# Designing a minibinder against an FhaA N-terminal domain-containing protein

An exposed stretch of β-strand poses a double chemical problem. Its backbone amides and carbonyls must trade water for well-aligned partners, while the side chains beside them need a surface of matching shape. The site considered here, on a Streptomyces FhaA N-terminal domain-containing protein, combines such strands with a proline-containing tail, and the binder has 82 residues. All structures and outcomes are computed, and none has been checked by experiment.

Target sequence: MSILRDVENRMERLSNTLWGLLRRGGEEQVEVVDMLRRECEANAVIVGRGRTVVPNSFVLELPRDSYDRLAQEAGAVGERLASEVRRHAAERHFSFAGPVAVRLHPPHDGQEPRRYRLHSSITPRP

Starting binder: MKKTITLEDGSMRISGEQKDKNTFDVLIEFFDEDGKISSSHPMVFIFPESRKVKFKKFIKDLYENNGTFDFSKYDDEDDDDQ

The two are predicted to dock like this:
């Protein structure tokens, strides 16, 4: 498993650096992960036989300054967050209708969110 | 009294049945290039009354968004439009 551990270590180092740009000490990282988990729980859709489907596509709006600091690494941060969504769904036995993606985005139309704003959707795989 | 709506084009079919005021049974079927079903997504949406989701608009939105359901459009019960 050394190759998998090497990949995880590289992602972890990138994540620690990137989360430093959002927040020091990691509290913002925990807050965002908790917000994604709550979004999955709030928007769960029942599919017959007790199966539960949750959103698989997320857009995380950041304050302009935060987004600008992360823009070059937004893809890596988004993939780390998608992994957290997949982990939560595995723990709760949720399903997805399509691939999980989390995209970072600057504020829409000049409305500056004070911290984070999360949008979610179910986007079924064709 | 149940309502059903089916909307279809060359790439997908969305079939909906309103089971009651707030419960919508939906089937989203995608077609491949040969016209065969490539995937099928049955879902039962149960909305709290605070979201005020109307069945016809729900199905139309799914169709116009290629089967994607955007929870942000229905997030705020008091954003208007009752």
């Amino acid at each position: 498993m050394s190759i998998l551990r090497d990949v995880e270590n590289r992602m972890e180092r990138l994540s620690n650096t990137l989360w430093g740009l959002l927040r020091r000490g990691g509290e913002e990282q925990v807050e965002v992960v908790d917000m994604l988990r709550r979004e999955c729980e709030a928007n769960a859709v029942i599919v017959g036989r007790g199966r539960t489907v949750v959103p698989n596509s997320f857009v995380l709006e950041l304050p302009r300054d935060s987004y600008d600091r992360l823009a070059q690494e937004a893809g890596a941060v988004g993939e780390r967050l998608a992994s957290e969504v997949r982990r939560h769904a595995a723990e709760r036995h949720f399903s997805f209708a399509g691939p999980v993606a989390v995209r970072l985005h600057p504020p829409h139309d000049g409305q500056e969110p004070r911290r984070y704003r999360l949008h979610s959707s179910i986007t079924p795989r064709p | 009294m149940k309502k059903t709506i089916t909307l279809e084009d060359g790439s997908m079919r969305i079939s909906g049945e309103q089971k009651d005021k707030n419960t919508f049974d939906v089937l989203i079927e995608f077609f491949d290039e040969d016209g065969k079903i490539s995937s099928s997504h049955p879902m039962v949406f149960i909305f709290p009354e605070s979201r005020k989701v109307k069945f016809k608009k729900f199905i139309k939105d799914l169709y116009e968004n290629n089967g994607t359901f955007d929870f942000s459009k229905y997030d705020d019960e008091d954003d208007d439009d009752q």

In the starting model, the binder's fourth strand pairs with target I46 through the backbone of V44, flanked by M43 and F45. Binder F30, S39 and H41 meet the target's tail, P124 to P126. A binder loop carrying F69, F71 and S72 runs along target H119 to I122, and binder R51 hydrogen-bonds to target N43.

Each trial edits the best design so far, called the template. Edits always refer to binder residues.

## Trial 1: H41D, F69M, F71E

With H41D, F69M and F71E, predicted affinity is far lower, and no reliable pose emerges. In the template, H41 rests on target P124 and hydrogen-bonds to the R125 backbone. Binder F69 pairs backbones with target I122, while F71 does so with S120 and lays its ring against N43, P55, S121 and I122. Putting carboxylates in place of two packed rings is probably costly, although the edits cannot be separated.

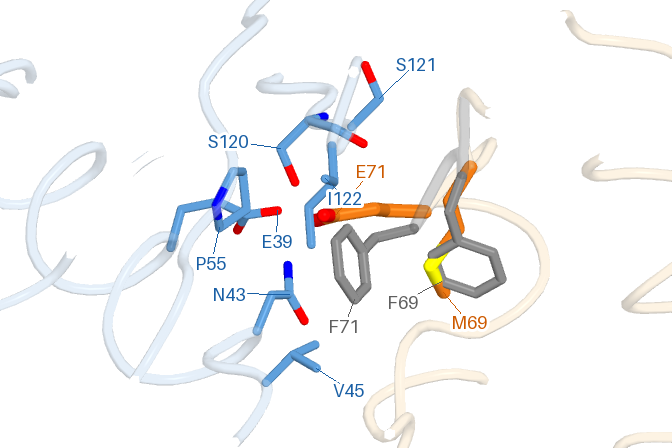
F71E and F69M, superimposed on the template's pose near target N43, P55 and S120 to I122, with old side chains gray, new ones orange and target residues blue. In every panel, a dashed line is a polar contact in that particular model; some don't hold up in repeat predictions, and the text doesn't count them.

## Trial 2: T4K, K19L, V44L

T4K, K19L and V44L raise predicted affinity, and this variant becomes the template. Positions 4 and 19, on the first two strands, make no lasting target contact before or after. L44 keeps the backbone hydrogen bond to target I46. The contacts leave the gain unexplained.

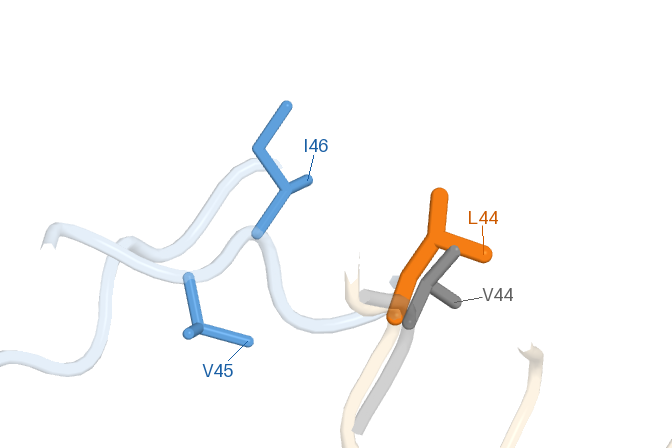
V44L beside target V45 and I46.

## Trial 3: D9S, M12Q, E17K

Predicted affinity is essentially unchanged by D9S, M12Q and E17K, so the template stays. These positions on the first two strands have no stable contact with the target, which may be why they tolerate shifts in charge and polarity. Binder F71 loses its packing on target S120 without evident cost.

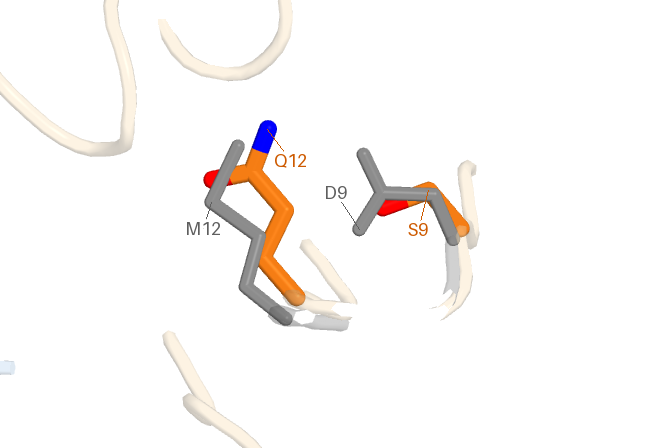
D9S and M12Q, with no target residue near enough to draw.

## Trial 4: M43F, F45L, S72Q

The combination M43F, F45L and S72Q has much lower predicted affinity. F43 retains methionine's contacts with target V45 and I122 and reaches V47 and V53 as well, while L45 still meets target V45. However, Q72 lies against target H119 without serine's hydrogen bond, and binder R51 loses its bond to target N43. The extra nonpolar contact, including new packing of binder F69 on target I122, may not repay those polar losses.

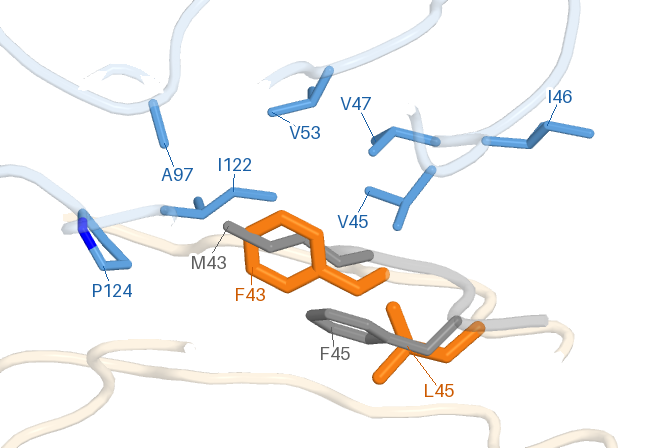
M43F and F45L near target V45, V47, V53 and I122.

## Trial 5: H41Y, G67F, D80W

Introducing H41Y, G67F and D80W lowers predicted affinity sharply and leaves the pose uncertain. Tyrosine is longer than histidine and may be unable to both sit on target P124 and bond to the R125 backbone. Binder G67 only grazes target I122 and P124, but phenylalanine there could crowd the loop. Binder D80 has no steady contact to lose.

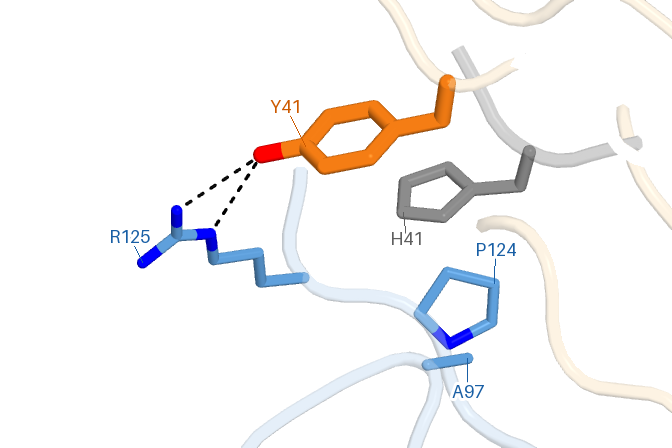
H41Y near target A97, P124 and R125.

## Trial 6: H41D, D70G, D80E

For H41D, D70G and D80E, predicted affinity is far lower, with no dependable pose. Aspartate lacks histidine's ring for covering target P124, and its side chain normally cannot donate a hydrogen bond. Binder D70 only skims target S120 and S121, but glycine could loosen the loop between F69 and F71. D80E alters a position outside the interface.

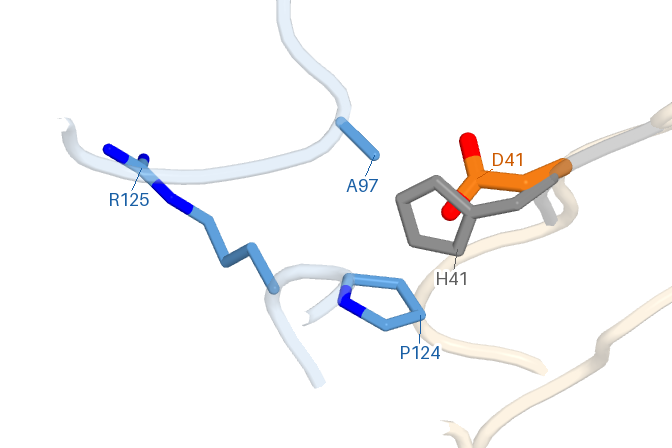
H41D, overlaid on the template's pose beside target A97, P124 and R125.

## Trial 7: L44M, F69L

L44M and F69L give lower predicted affinity. L69 preserves the backbone bond to target I122, but M44 no longer bonds to target I46 and merely brushes it and V45. Binder H41 gains packing on target A97, while binder R51 and S72 lose their hydrogen bonds to target N43 and H119. Side-chain changes can thus disturb backbone pairing, perhaps by altering how the whole binder sits.

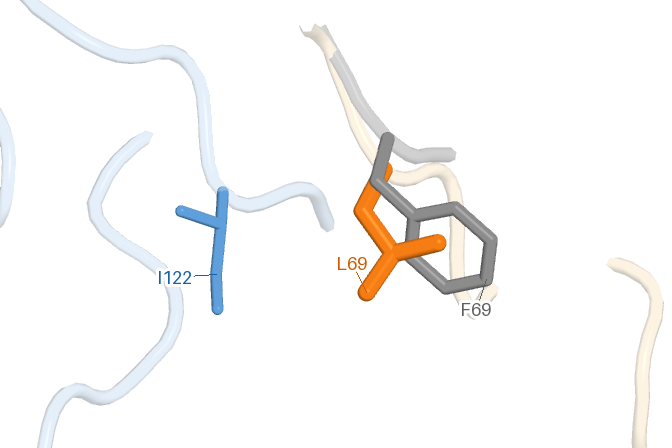
F69L beside target I122.

## Trial 8: F30H, M43L, E77L

Predicted affinity drops steeply with F30H, M43L and E77L, and the binder finds no settled position. In the template, F30 on the third strand covers target P124, R125 and P126, M43 touches target V45 and I122, and E77 has no regular partner. Proline rings pack well against aromatic faces, so the smaller, more polar histidine is a plausible liability, though this trial cannot single it out.

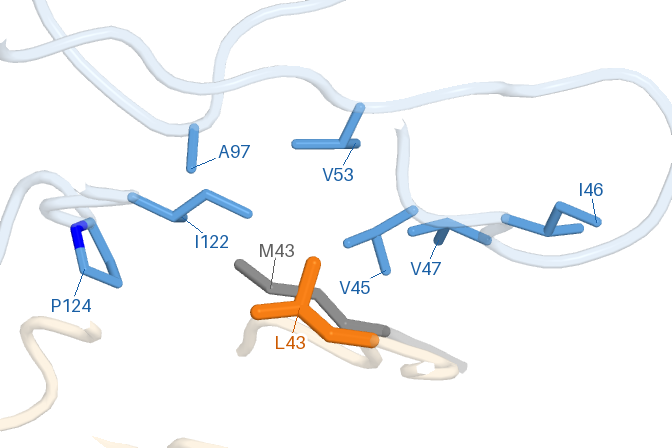
M43L near target V45, V47, V53 and I122.

## Trial 9: F30L, D70E, Q82R

F30L, D70E and Q82R also bring far lower predicted affinity and no trustworthy pose. Leucine is nonpolar but offers no flat face to target P124 and P126, suggesting that shape matters at position 30. The longer side chain at binder position 70 could contribute too. Binder Q82 makes no sustained contact in the template.

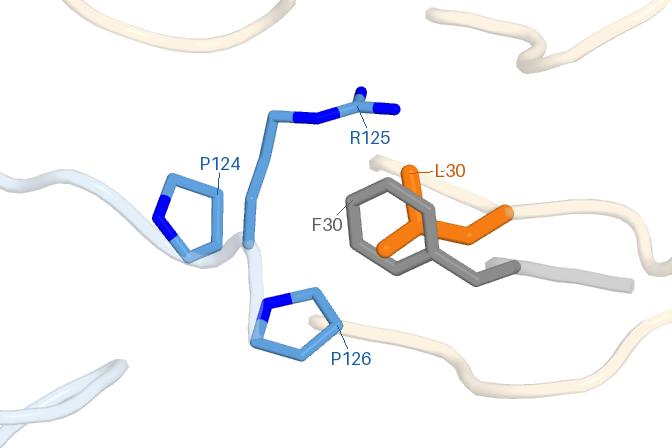
F30L beside target P124, R125 and P126.

## Trial 10: H41Y, F45N, D70V

The variant carrying H41Y, F45N and D70V has much lower predicted affinity and no well-defined pose. Besides replacing the histidine at the target's tail, it puts a polar amide where a phenyl ring covers target V45. It also adds a β-branched residue to the contacting loop. Any of these could be responsible.

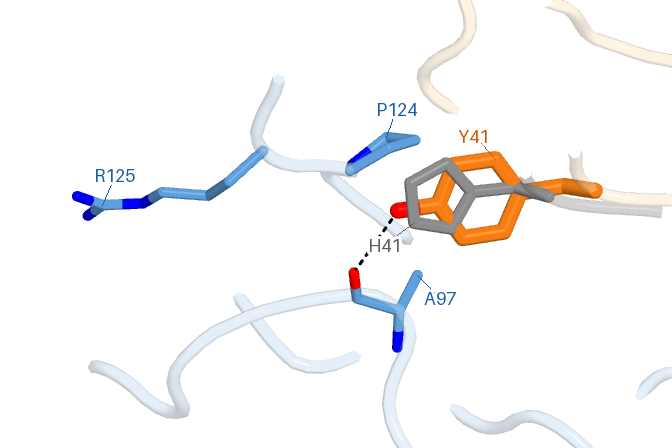
H41Y alongside target A97, P124 and R125.

## Trial 11: S11T, F30Y, L44V

After S11T, F30Y and L44V, predicted affinity is far lower. Yet Y30 still covers target P124 to P126, V44 still pairs with target I46, and position 11 remains off the interface. Binder F71 loses its packing on target S120, but that also happens in trial 3 at little cost. The contacts do not account for so large a fall.

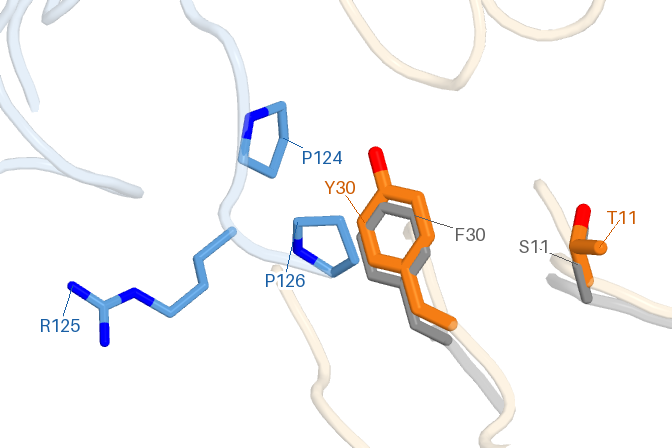
F30Y and S11T, with target P124, R125 and P126.

## Trial 12: S38A, S39L, G67F

Together, S38A, S39L and G67F greatly lower predicted affinity, leaving the pose unresolved. Binder S38 only grazes target P126, but S39 hydrogen-bonds to the target R125 backbone. Leucine has no hydroxyl to offer and adds bulk beside the tail. G67F may again crowd the loop near target P124.

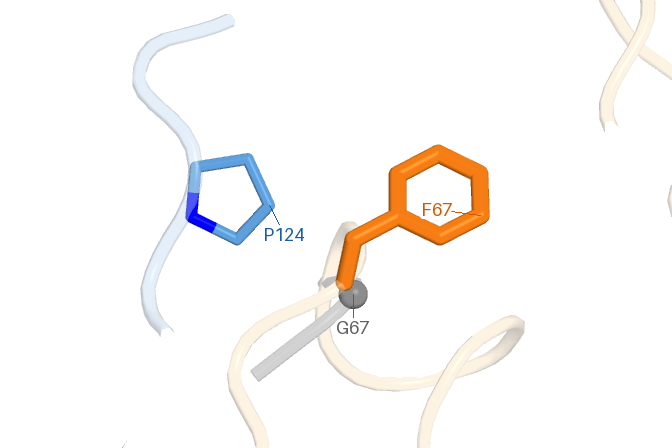
G67F near target P124.

## Trial 13: H41N, F45L, K73A

Much lower predicted affinity follows H41N, F45L and K73A, with no reliable placement of the binder. Asparagine can mimic some of histidine's hydrogen bonding but lacks its ring for packing on target P124. Leucine offers target V45 less surface than phenylalanine does, and binder K73 has no steady partner. Two packed rings are lost at once, so their effects remain entangled.

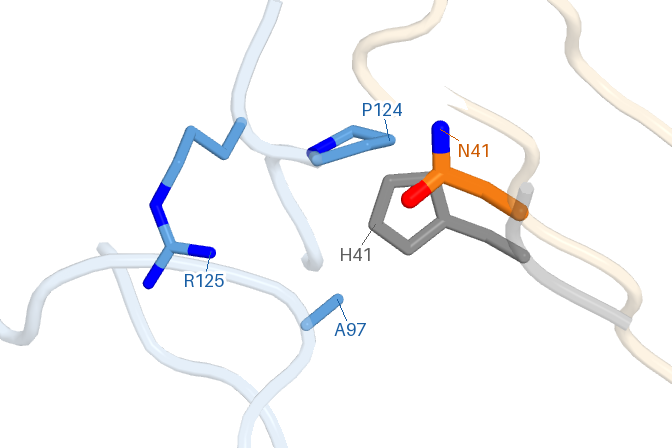
H41N near target A97, P124 and R125.

## Trial 14: F30Y, P42I, T68N

F30Y, P42I and T68N make predicted affinity far lower and the pose indeterminate. Binder P42 lightly touches target V47, and T68 packs on target T123. Replacing them removes a backbone constraint and a methyl group, respectively. Since Y30 can reach the target's tail in trial 11, these companion edits may contribute to the loss of the pose.

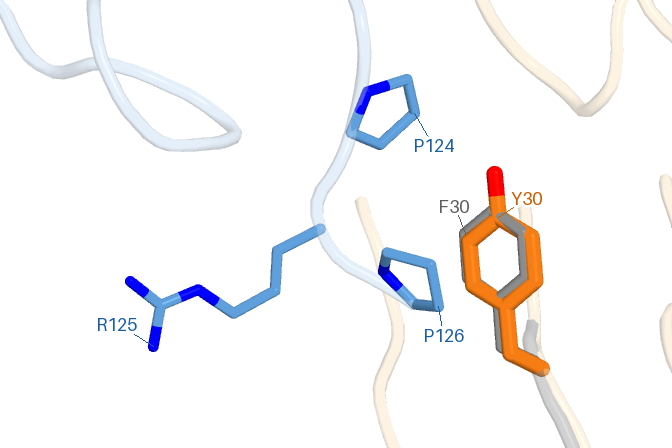
F30Y, superimposed on the template's pose at target P124, R125 and P126.

## Trial 15: M43L, I46H, L62M

Predicted affinity is higher with M43L, I46H and L62M, and all three enter the template. L43 keeps contact with target V45 and exchanges I122 for V53, so a compact, branched side chain may suit this pair of valines. Binder position 46 gives up a faint contact with target I46, and helix position 62 stays off the interface. No edit is isolated, but the result shows that L43, also present in trial 8, is compatible with a good predicted interface.

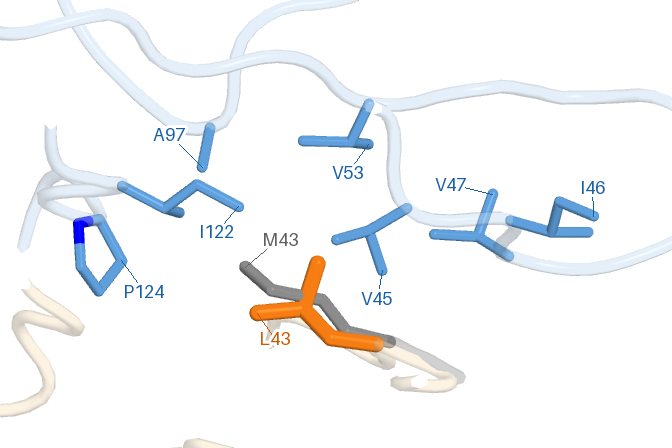
M43L among target V45, V47, V53 and I122.

## Trial 16: S11T, M12L, D78E

S11T, M12L and D78E lower predicted affinity. These conservative changes lie in two loops and the second strand, and none of the positions holds a target contact before or after. Any effect is presumably indirect, and the template is retained.

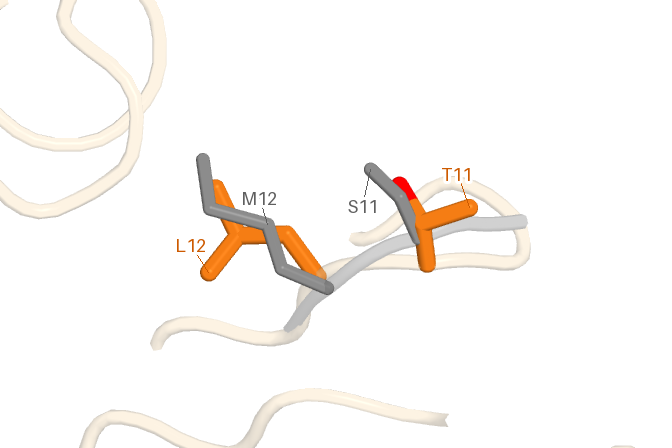
S11T and M12L, with no target residue within drawing range.

## Trial 17: D9S, F58M

With D9S and F58M, predicted affinity is much lower, and the binder shifts on the target. Neither strand position 9 nor helix position 58 makes steady target contact in either model. Altered packing within the binder could be involved, but the contacts offer no explanation.

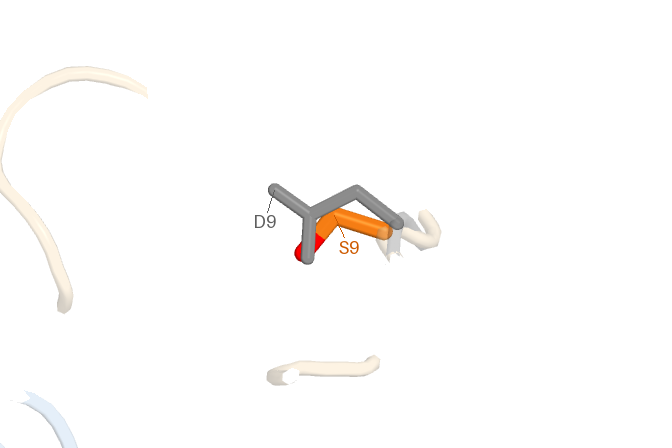
D9S, with the earlier binder overlaid on the variant's pose and no target residue close enough to show.

## Trial 18: K54S, F58M

Pairing K54S with F58M yields higher predicted affinity, and this design becomes the template. Loop position 54 and helix position 58 both remain without stable target contacts, so the cause is unclear. F58M accompanies opposite outcomes here and in trial 17, while D9S appears harmless in trial 3. The effect of such edits seems to depend on the surrounding sequence.

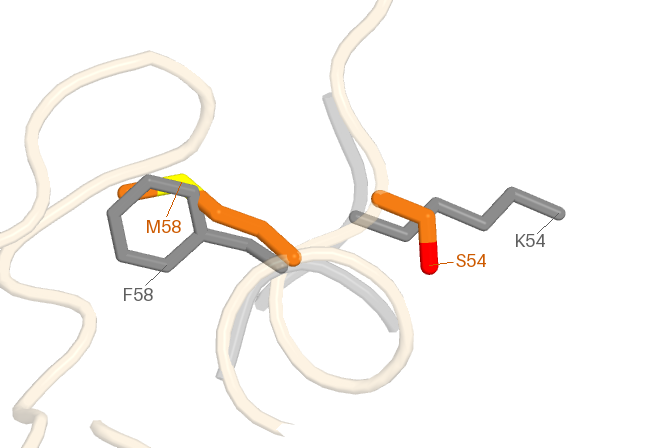
K54S and F58M, with no target residue nearby to draw.

## Trial 19: S38V, L44F, F45A

Predicted affinity is far lower for S38V, L44F and F45A, and no convincing pose remains. Alanine removes the ring that covers target V45, while F44 adds bulk where the binder's backbone pairs with target I46. Either could unsettle the strand pairing, and valine at position 38 might crowd target P126.

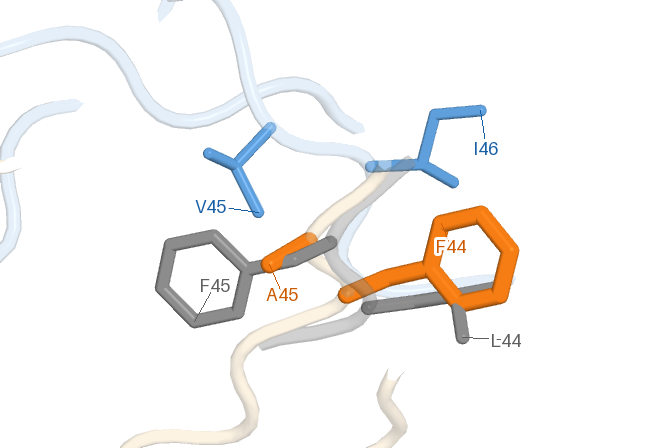
L44F and F45A, overlaid on the template's pose near target V45 and I46.

## The resulting design

The best design overall is that of trial 18, carrying T4K, K19L, M43L, V44L, I46H, K54S, F58M and L62M. Its predicted affinity is far higher than that of the starting binder, and its interface is modelled with confidence.

Final binder: MKKKITLEDGSMRISGEQLDKNTFDVLIEFFDEDGKISSSHPLLFHFPESRKVSFKKMIKDMYENNGTFDFSKYDDEDDDDQ

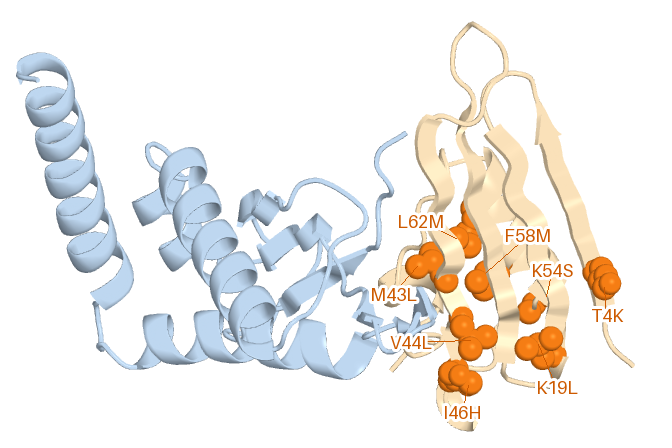
The final complex, with the target pale blue, the binder pale orange and side chains that differ from the start as orange spheres.

## What this target wants from a binder

Along the target strand from V45 to V47, the predictions favor backbone pairing flanked by nonpolar side chains. Binder L44 bonds to target I46, P42 packs on V47, L43 on V45 and V53, and F45 on V45. Variants with a smaller or polar residue at binder position 45, or phenylalanine at 43 or 44, all have lower predicted affinity.

At the target's tail, the predictions favor rings together with hydrogen bonds to the backbone. Binder F30 covers target P124 to P126, H41 packs on A97 and P124, and both H41 and S39 bond to the R125 backbone. Every variant replacing one of these three fares much worse, even with tyrosine at position 30.

Along target H119 to I122, the favored loop pairs backbones through binder F69 and F71, rests the F71 ring against target N43, P55 and S120 to I122, and offers target H119 a small hydrogen-bonding residue, S72. Binder R51 adds a hydrogen bond to target N43. The predictions argue against bulk at binder G67, replacement of D70, and trading these hydrogen bonds for extra packing.

Because every trial combines edits, these preferences are inferences. Overall, the predictions favor keeping the aromatic and polar anchors, using leucine at binder positions 43 and 44, and judging each change outside the interface in its full sequence context.